# Designing a nanobody against a HicA family toxin

The target is an addiction module toxin of the HicA family, from the Microgenomates group.

Target sequence: MPKIPIVSAHKLIKVLKKKGFTLDHVSGSHHIFYHPEGKLRASVPVHKGRDLGKGITLSILKDAKITPEEFTKLLSN

Starting nanobody (numbered sequentially, like the target): QVQLVESGGGLVRPGGSLRLSCAASGSSISDYTMGWYRQAPGKQRELVARITEFRYANYADSVKGRFTISRDNAKNAVYLQMNSLKPEDTAVYYCNARNDLDPRLNYWGQGTQVTVSS

Co-folded model of the target and the binder:
């Protein structure tokens, strides 16, 4: 089981943006991010005042092709 | 509130170059994805170039290799260097600032005309 910190949607979004993702559109509570060169999509549920669960965070990182190690390093930057 | 003012447009012959500037005021652009869009008569506004706050740049296929977007957060400004200009680049060019964490923070300039003609 990869060990990652619990983070807010905003912190996860900052990591996605550090990897070159940009906001494509919003669908309900989900902010859909797109990486143009990699043609990758990541759907981030955004709920004010709530952290993301570890399971959904890992799923988003997998879709974005970001390893847990990369994620941890980018959070500390 | 971010106010955006474009400058540097004009008339240029095919093969020429222009450098567009976008001066921002009211707030820092440090947290904004900045972009250049263009609209020719009778056409929809289209993305030309975009640069994130982390300096990832993306370009429309039609301008790749000819145009370069850059940003200077200290001067609160964004630039578009346009080389090897073609008549199909003729359009009004608009600067855009967008916050991907809060999409309601989305601001546009009034535009600057670029005309590429013999």
């Amino acid at each position: 089981m990869p060990k990652i910190p619990i983070v807010s949607a905003h912190k996860l979004i900052k990591v996605l943006k550090k990897k070159g993702f940009t906001l494509d559109h919003v669908s309900g509570s989900h902010h859909i991010f797109y990486h143009p060169e990699g043609k990758l999509r990541a759907s981030v549920p955004v709920h004010k005042g709530r952290d993301l669960g570890k399971g959904i965070t890992l799923s988003i990182l997998k879709d974005a092709k970001i390893t847990p190690e990369e994620f941890t390093k980018l959070l500390s930057n | 509130q971010v106010q955006l003012v474009e400058s540097g447009g004009g008339l240029v012959r095919p093969g020429g170059s222009l450098r567009l500037s976008c001066a921002a005021s009211g707030s820092s652009i440090s947290d904004y994805t900045m972009g250049w869009y263009r609209q020719a008569p009778g056409k929809q506004r289209e993305l030309v170039a975009r640069i994130t706050e982390f300096r990832y740049a993306n370009y429309a296929d039609s301008v790749k290799g000819r145009f370069t977007i850059s940003r200077d957060n200290a001067k609160n400004a964004v630039y578009l260097q346009m080389n090897s200009l073609k008549p199909e680049d003729t359009a009004v060019y608009y600067c855009n600032a967008r916050n991907d964490l809060d999409p309601r923070l989305n601001y546009w300039g009034q535009g600057t005309q670029v005309t590429v003609s013999s």

All structures and binding outcomes here are computed predictions, and none comes from an assay.

## Candidate 1: N58Q

The N58Q form of the binder is predicted to grip the target about as tightly as the starting design. Asn58, in the binder's CDR2, rests against Pro36 in a target loop, and glutamine does the same. The extra methylene finds no new partner, so the starting design remains the current lead.

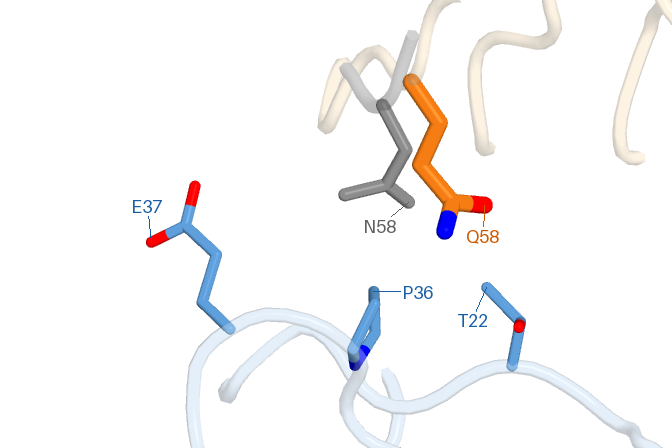
N58Q near target Thr22, Pro36 and Glu37, with the old side chain in gray, the new one in orange and target residues in blue. Throughout, dashed lines are the polar contacts of just the one model drawn; the text follows the consensus of the predictions, so the two can differ.

## Candidate 2: T33I

T33I makes predicted binding weaker. Thr33 in CDR1 hydrogen bonds to Lys17 on the target's helix, whereas isoleucine has no hydroxyl and keeps no steady contact. Binder Phe54 picks up target Lys14, but contacts with target Pro36, His31 and the Leu23 backbone disappear. The hydroxyl probably helps seat the binder, and threonine stays.

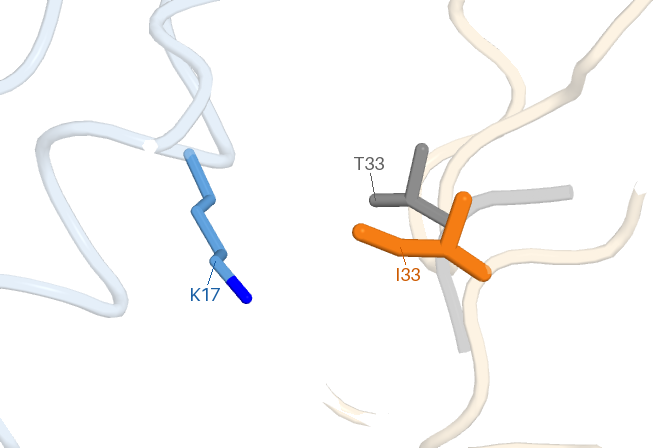
T33I beside target Lys17.

## Candidate 3: E53I

Introduce E53I and what you get is a steep decline in predicted binding. Glu53 in CDR2 forms a salt bridge with target Lys17, which isoleucine cannot do. The variant has no reliable modelled pose, so its contacts can't be read, but losing the lysine's charge partner is a likely cause. The mutation is dropped.

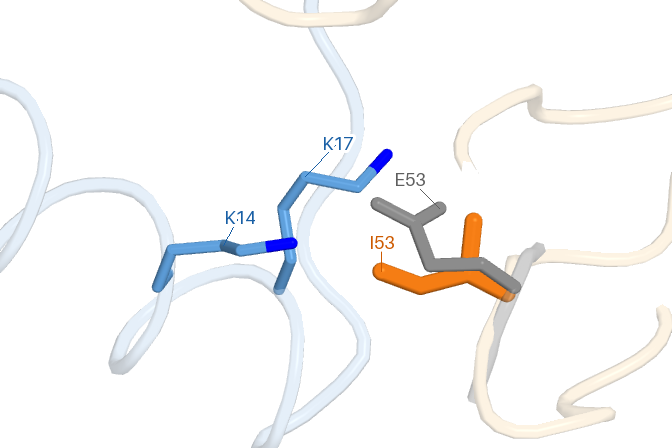
E53I laid onto the earlier design's pose, with target Lys14 and Lys17.

## Candidate 4: F54L

For F54L, the prediction is that binding worsens. Phe54 in CDR2 lies against target Lys17 and Lys18, and with leucine the binder can't be placed with confidence. A flat aromatic ring can cover the hydrocarbon stems of lysines and attract their positive ends, so hydrophobicity alone may not be enough here. Phenylalanine stays.

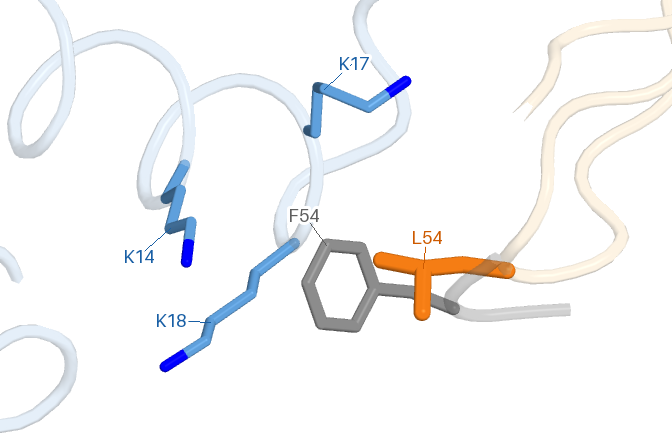
F54L near target Lys14, Lys17 and Lys18.

## Candidate 5: D102Y

When D102Y is introduced into the current lead, predicted binding improves. Asp102 in CDR3 has no steady partner on the target. Tyrosine just grazes target His10, and neighboring binder Pro103 gains a contact with target Val26. Such a light touch hardly explains the gain, so the loop may also be settling into a better position. This becomes the current lead.

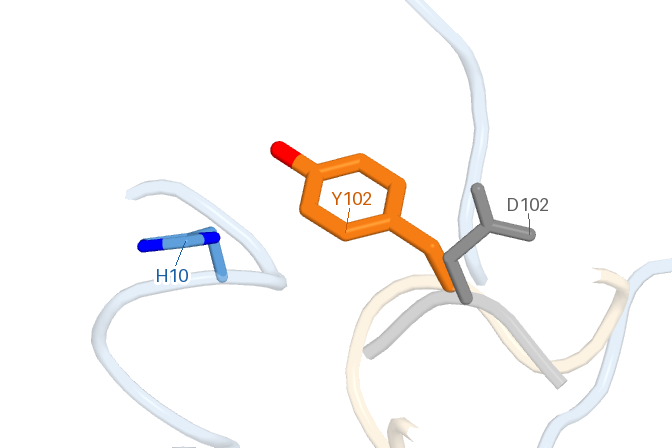
D102Y beside target His10.

## Candidate 6: E53K

With E53K in place, binding is expected to be far weaker than for the current lead. Binder Glu53 both leans on target Lys17 and pairs with its charge. Lysine would put like charges together, and no dependable pose emerges. Taken with E53I, this suggests the position needs its negative charge, so glutamate stays.

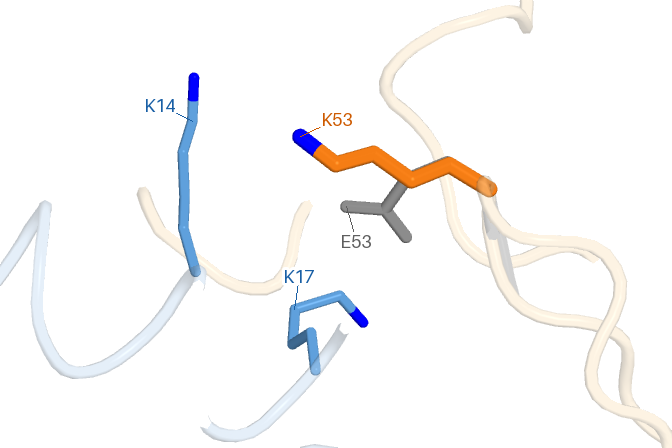
E53K laid onto the earlier design's pose, with target Lys14 and Lys17.

## Candidate 7: D100E

The D100E form is predicted to grip the target much less tightly. Asp100 in CDR3 lies against target Lys17 and Leu23, forms a salt bridge with the lysine, and hydrogen bonds to Thr22 and the Leu23 backbone. Glutamate keeps most of this, though it touches Thr22 without the hydrogen bond. Meanwhile, binder Tyr56 leaves target Lys19 and gains hydrogen bonds to His35 and Glu37.

These changes don't fully explain so large a drop. Possibly the longer side chain keeps its salt bridge only by nudging the binder out of position. Aspartate stays.

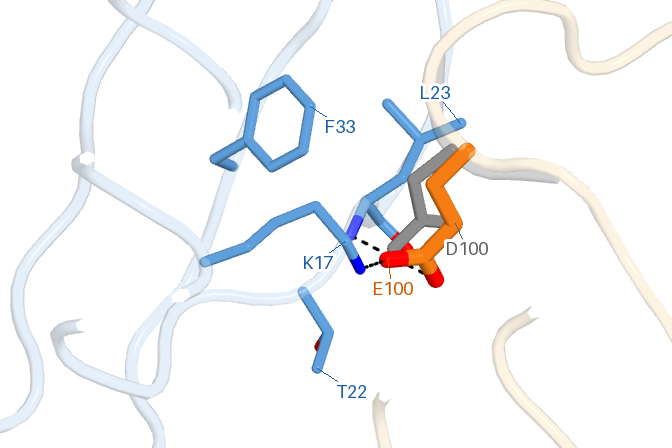
D100E among target Lys17, Thr22, Leu23 and Phe33.

## Candidate 8: N58Y

N58Y makes predicted binding stronger. Binder Asn58 reaches only target Pro36, while tyrosine spreads across Thr22, Pro36 and Glu37 and hydrogen bonds to the Gly20 backbone. Binder Glu53 loses some close contact with target Lys17 but keeps the salt bridge.

Since glutamine made no real difference, a little extra length seems insufficient. The benefit probably comes from a broad ring with a hydroxyl that can reach the backbone. This is the new current lead, carrying D102Y and N58Y.

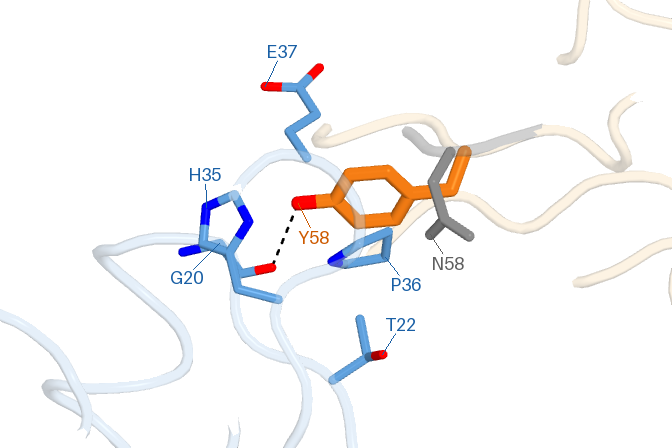
N58Y with target Gly20, Thr22, His35, Pro36 and Glu37.

## Candidate 9: Y58E, L101V and Y102N

Introduce Y58E, L101V and Y102N together and predicted binding falls sharply. Binder Glu58 only brushes target Thr22, giving up the tyrosine's hydrogen bond and its contacts with Pro36 and Glu37. In CDR3, Leu101 covers target His10, Ile13 and Lys14. The shorter valine loses Lys14, and its backbone hydrogen bond moves from His10 to His31. Binder Asn102 no longer touches target His10.

Binder Asp100 gains contacts with target His31 and Phe33, but these evidently don't compensate. No single mutation can be blamed, and none is kept.

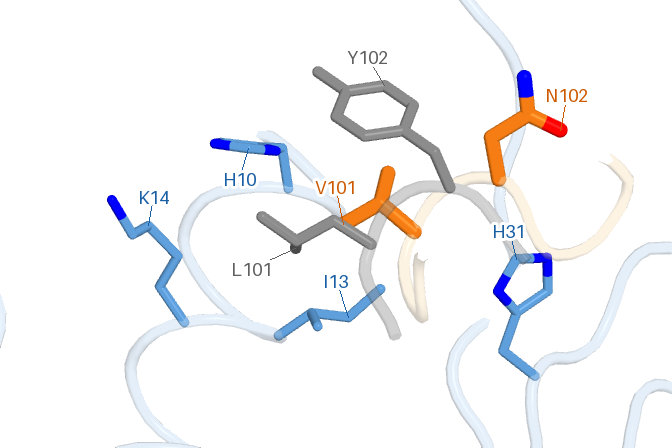
L101V and Y102N near target His10, Ile13, Lys14 and His31.

## Candidate 10: F54Y, R55N and R98W

For F54Y, R55N and R98W together, the prediction is that binding improves. Binder Tyr54 keeps an aromatic ring against target Lys17 and Lys18. Neither arginine nor asparagine at CDR2 position 55 makes a steady contact. In CDR3, Arg98 touches target Leu23 and hydrogen bonds to its backbone, while tryptophan gives up that bond and lies across both Leu23 and Asp24. Binder Asp100 also gains target Phe33.

The indole's wider coverage of the strand may help, as may removing positive charges near a lysine-rich surface, but the credit can't be divided. All three mutations go into the current lead.

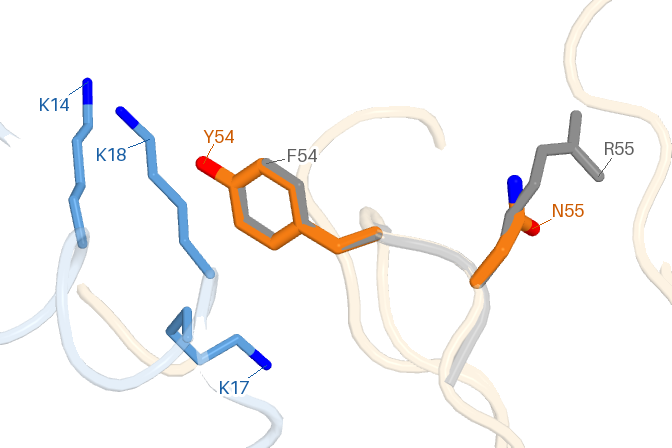
F54Y and R55N near target Lys14, Lys17 and Lys18.

## Candidate 11: Y58L, W98R and P103L

When Y58L, W98R and P103L are introduced into the current lead, predicted binding weakens. Binder Leu58 touches target Tyr34 and Pro36 but loses Thr22, Glu37 and the hydrogen bond to Gly20. Binder Arg98 recovers its bond to the target's Leu23 backbone and loses Asp24. In CDR3, Leu103 keeps proline's contacts with target Val26 and His31 but not Leu23.

Binder Arg50 also loses its hydrogen bond to target Thr22. The combined losses around Thr22 and Leu23 may explain the decline, and the set is dropped.

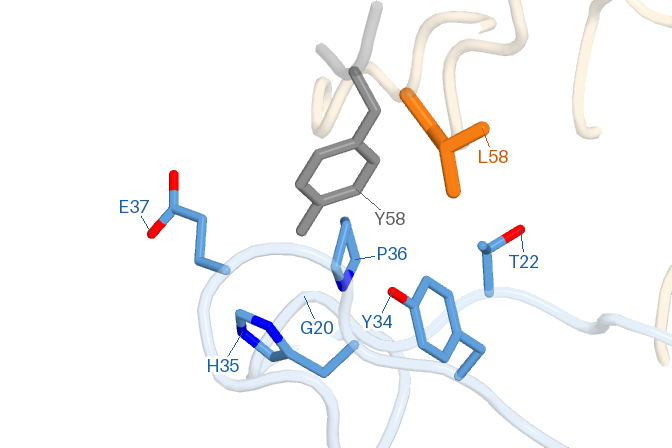
Y58L with target Gly20, Thr22, Tyr34, His35, Pro36 and Glu37.

## Candidate 12: L105A

With L105A in place, binding is expected to be far weaker than for the current lead. Leu105 in CDR3 has no steady target contact, yet the alanine variant yields no trustworthy pose. Direct contacts can't explain this. The leucine may support the loop's shape from within the nanobody, and it stays.

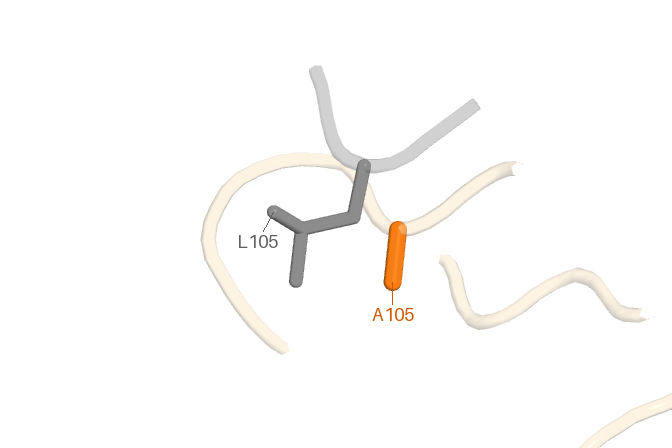
L105A, with no target residue close enough to be drawn.

## Candidate 13: Y54F, Y56F and Y58L

The form carrying Y54F, Y56F and Y58L is predicted to grip the target much less tightly. These mutations each remove a hydroxyl from CDR2. Binder Phe54 still covers target Lys17 and Lys18 and adds Lys14. Binder Tyr56 lies along target Lys18, Lys19 and Gly20 and hydrogen bonds to the Lys18 backbone, but phenylalanine loses that bond and the Lys19 contact. Binder Leu58 keeps only target Pro36, and binder Trp98 slips off target Asp24.

The lost backbone hydrogen bonds are plausible causes, although nothing here isolates them. The current lead is unchanged.

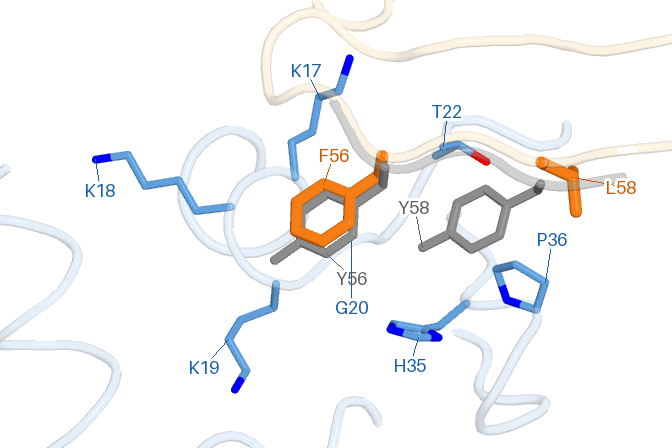
Y56F and Y58L with target Lys17, Lys18, Lys19, Gly20, Thr22, His35 and Pro36.

## Candidate 14: Y54Q, W98V and P103W

Y54Q, W98V and P103W make predicted binding much weaker. Glutamine removes the binder's ring from target Lys17 and Lys18, and valine offers far less surface than tryptophan to target Leu23 and Asp24. Tryptophan at binder position 103 puts bulk where a compact proline meets target Leu23, Val26 and His31. The pose is too uncertain to show which matters most, and none is kept.

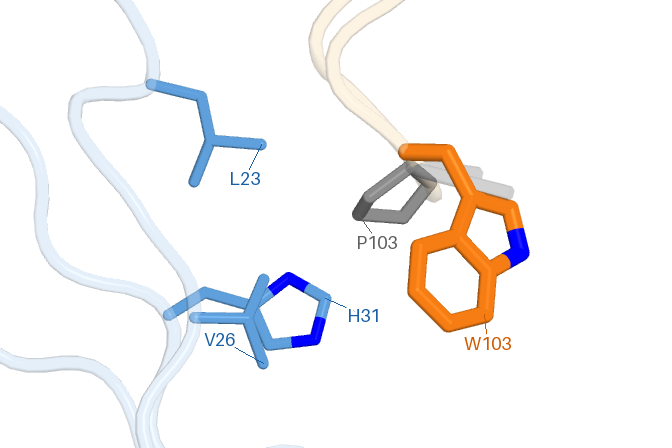
P103W near target Leu23, Val26 and His31.

## Candidate 15: Y54K, Y56N and W98Y

Introduce Y54K, Y56N and W98Y and the result is a large decline in predicted binding. Binder Lys54 would bring positive charge toward target Lys17 and Lys18, and Asn56 may be too short to replace tyrosine's backbone hydrogen bond. Binder Tyr98 stays aromatic but has a smaller ring to offer target Leu23 and Asp24. Without a reliable pose these explanations are tentative, and the set is dropped.

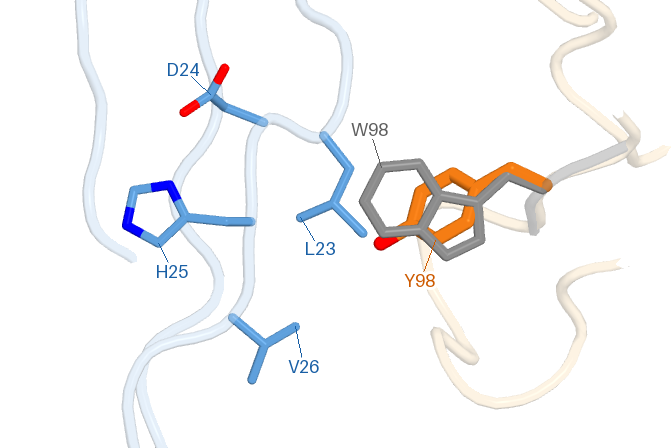
W98Y laid onto the earlier design's pose, with target Leu23, Asp24, His25 and Val26.

## Candidate 16: Y54E, W98H and P103V

For Y54E, W98H and P103V, the prediction is that binding worsens greatly, and the pose is again uncertain. Binder Glu54 could in principle pair with the target's lysines, but it sacrifices the ring. Histidine at position 98 has less surface for target Leu23 and Asp24, and valine at 103 removes proline's constraint on the loop. Any of these could contribute, and none is carried forward.

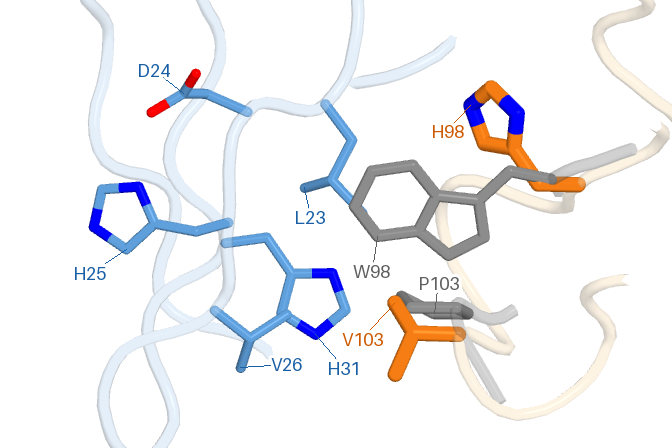
P103V and W98H near target Leu23, Asp24, His25, Val26 and His31.

## The final design

The best design overall is candidate 10, which carries F54Y, R55N, N58Y, R98W and D102Y. It is predicted to bind far better than the starting nanobody, with a confidently modelled interface.

Final sequence: QVQLVESGGGLVRPGGSLRLSCAASGSSISDYTMGWYRQAPGKQRELVARITEYNYAYYADSVKGRFTISRDNAKNAVYLQMNSLKPEDTAVYYCNAWNDLYPRLNYWGQGTQVTVSS

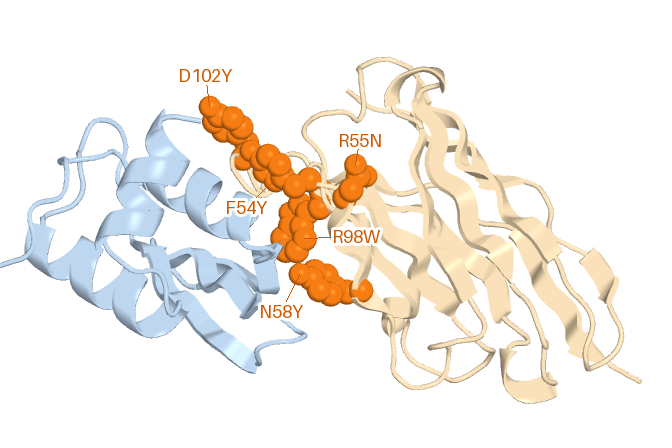
The whole final complex, with the target in pale blue, the binder in pale orange and side chains that differ from the start as orange spheres.

## What this target wants from a binder

The predictions favor surrounding target Lys17 with polar partners: the hydroxyl of binder Thr33 and the acids Glu53 and Asp100, with the shorter acid preferred at 100. In CDR2, they favor an aromatic ring at 54 against target Lys17 and Lys18, and tyrosines at 56 and 58 that reach the backbone of target Lys18 and Gly20. Binder Arg50 adds a hydrogen bond to target Thr22.

In CDR3, the favored design places Leu101 against the target's helix, Tyr102 beside target His10, and Trp98 and Pro103 on the strands around target Leu23. The evidence for positions 56, 98, 101 and 103 is less direct, because they change only in combinations.

The predictions argue against removing or reversing the charge at 53, making 33 hydrophobic, lengthening 100, or giving up the CDR2 rings. They also favor keeping Leu105, which appears to matter even without steady contact with the target.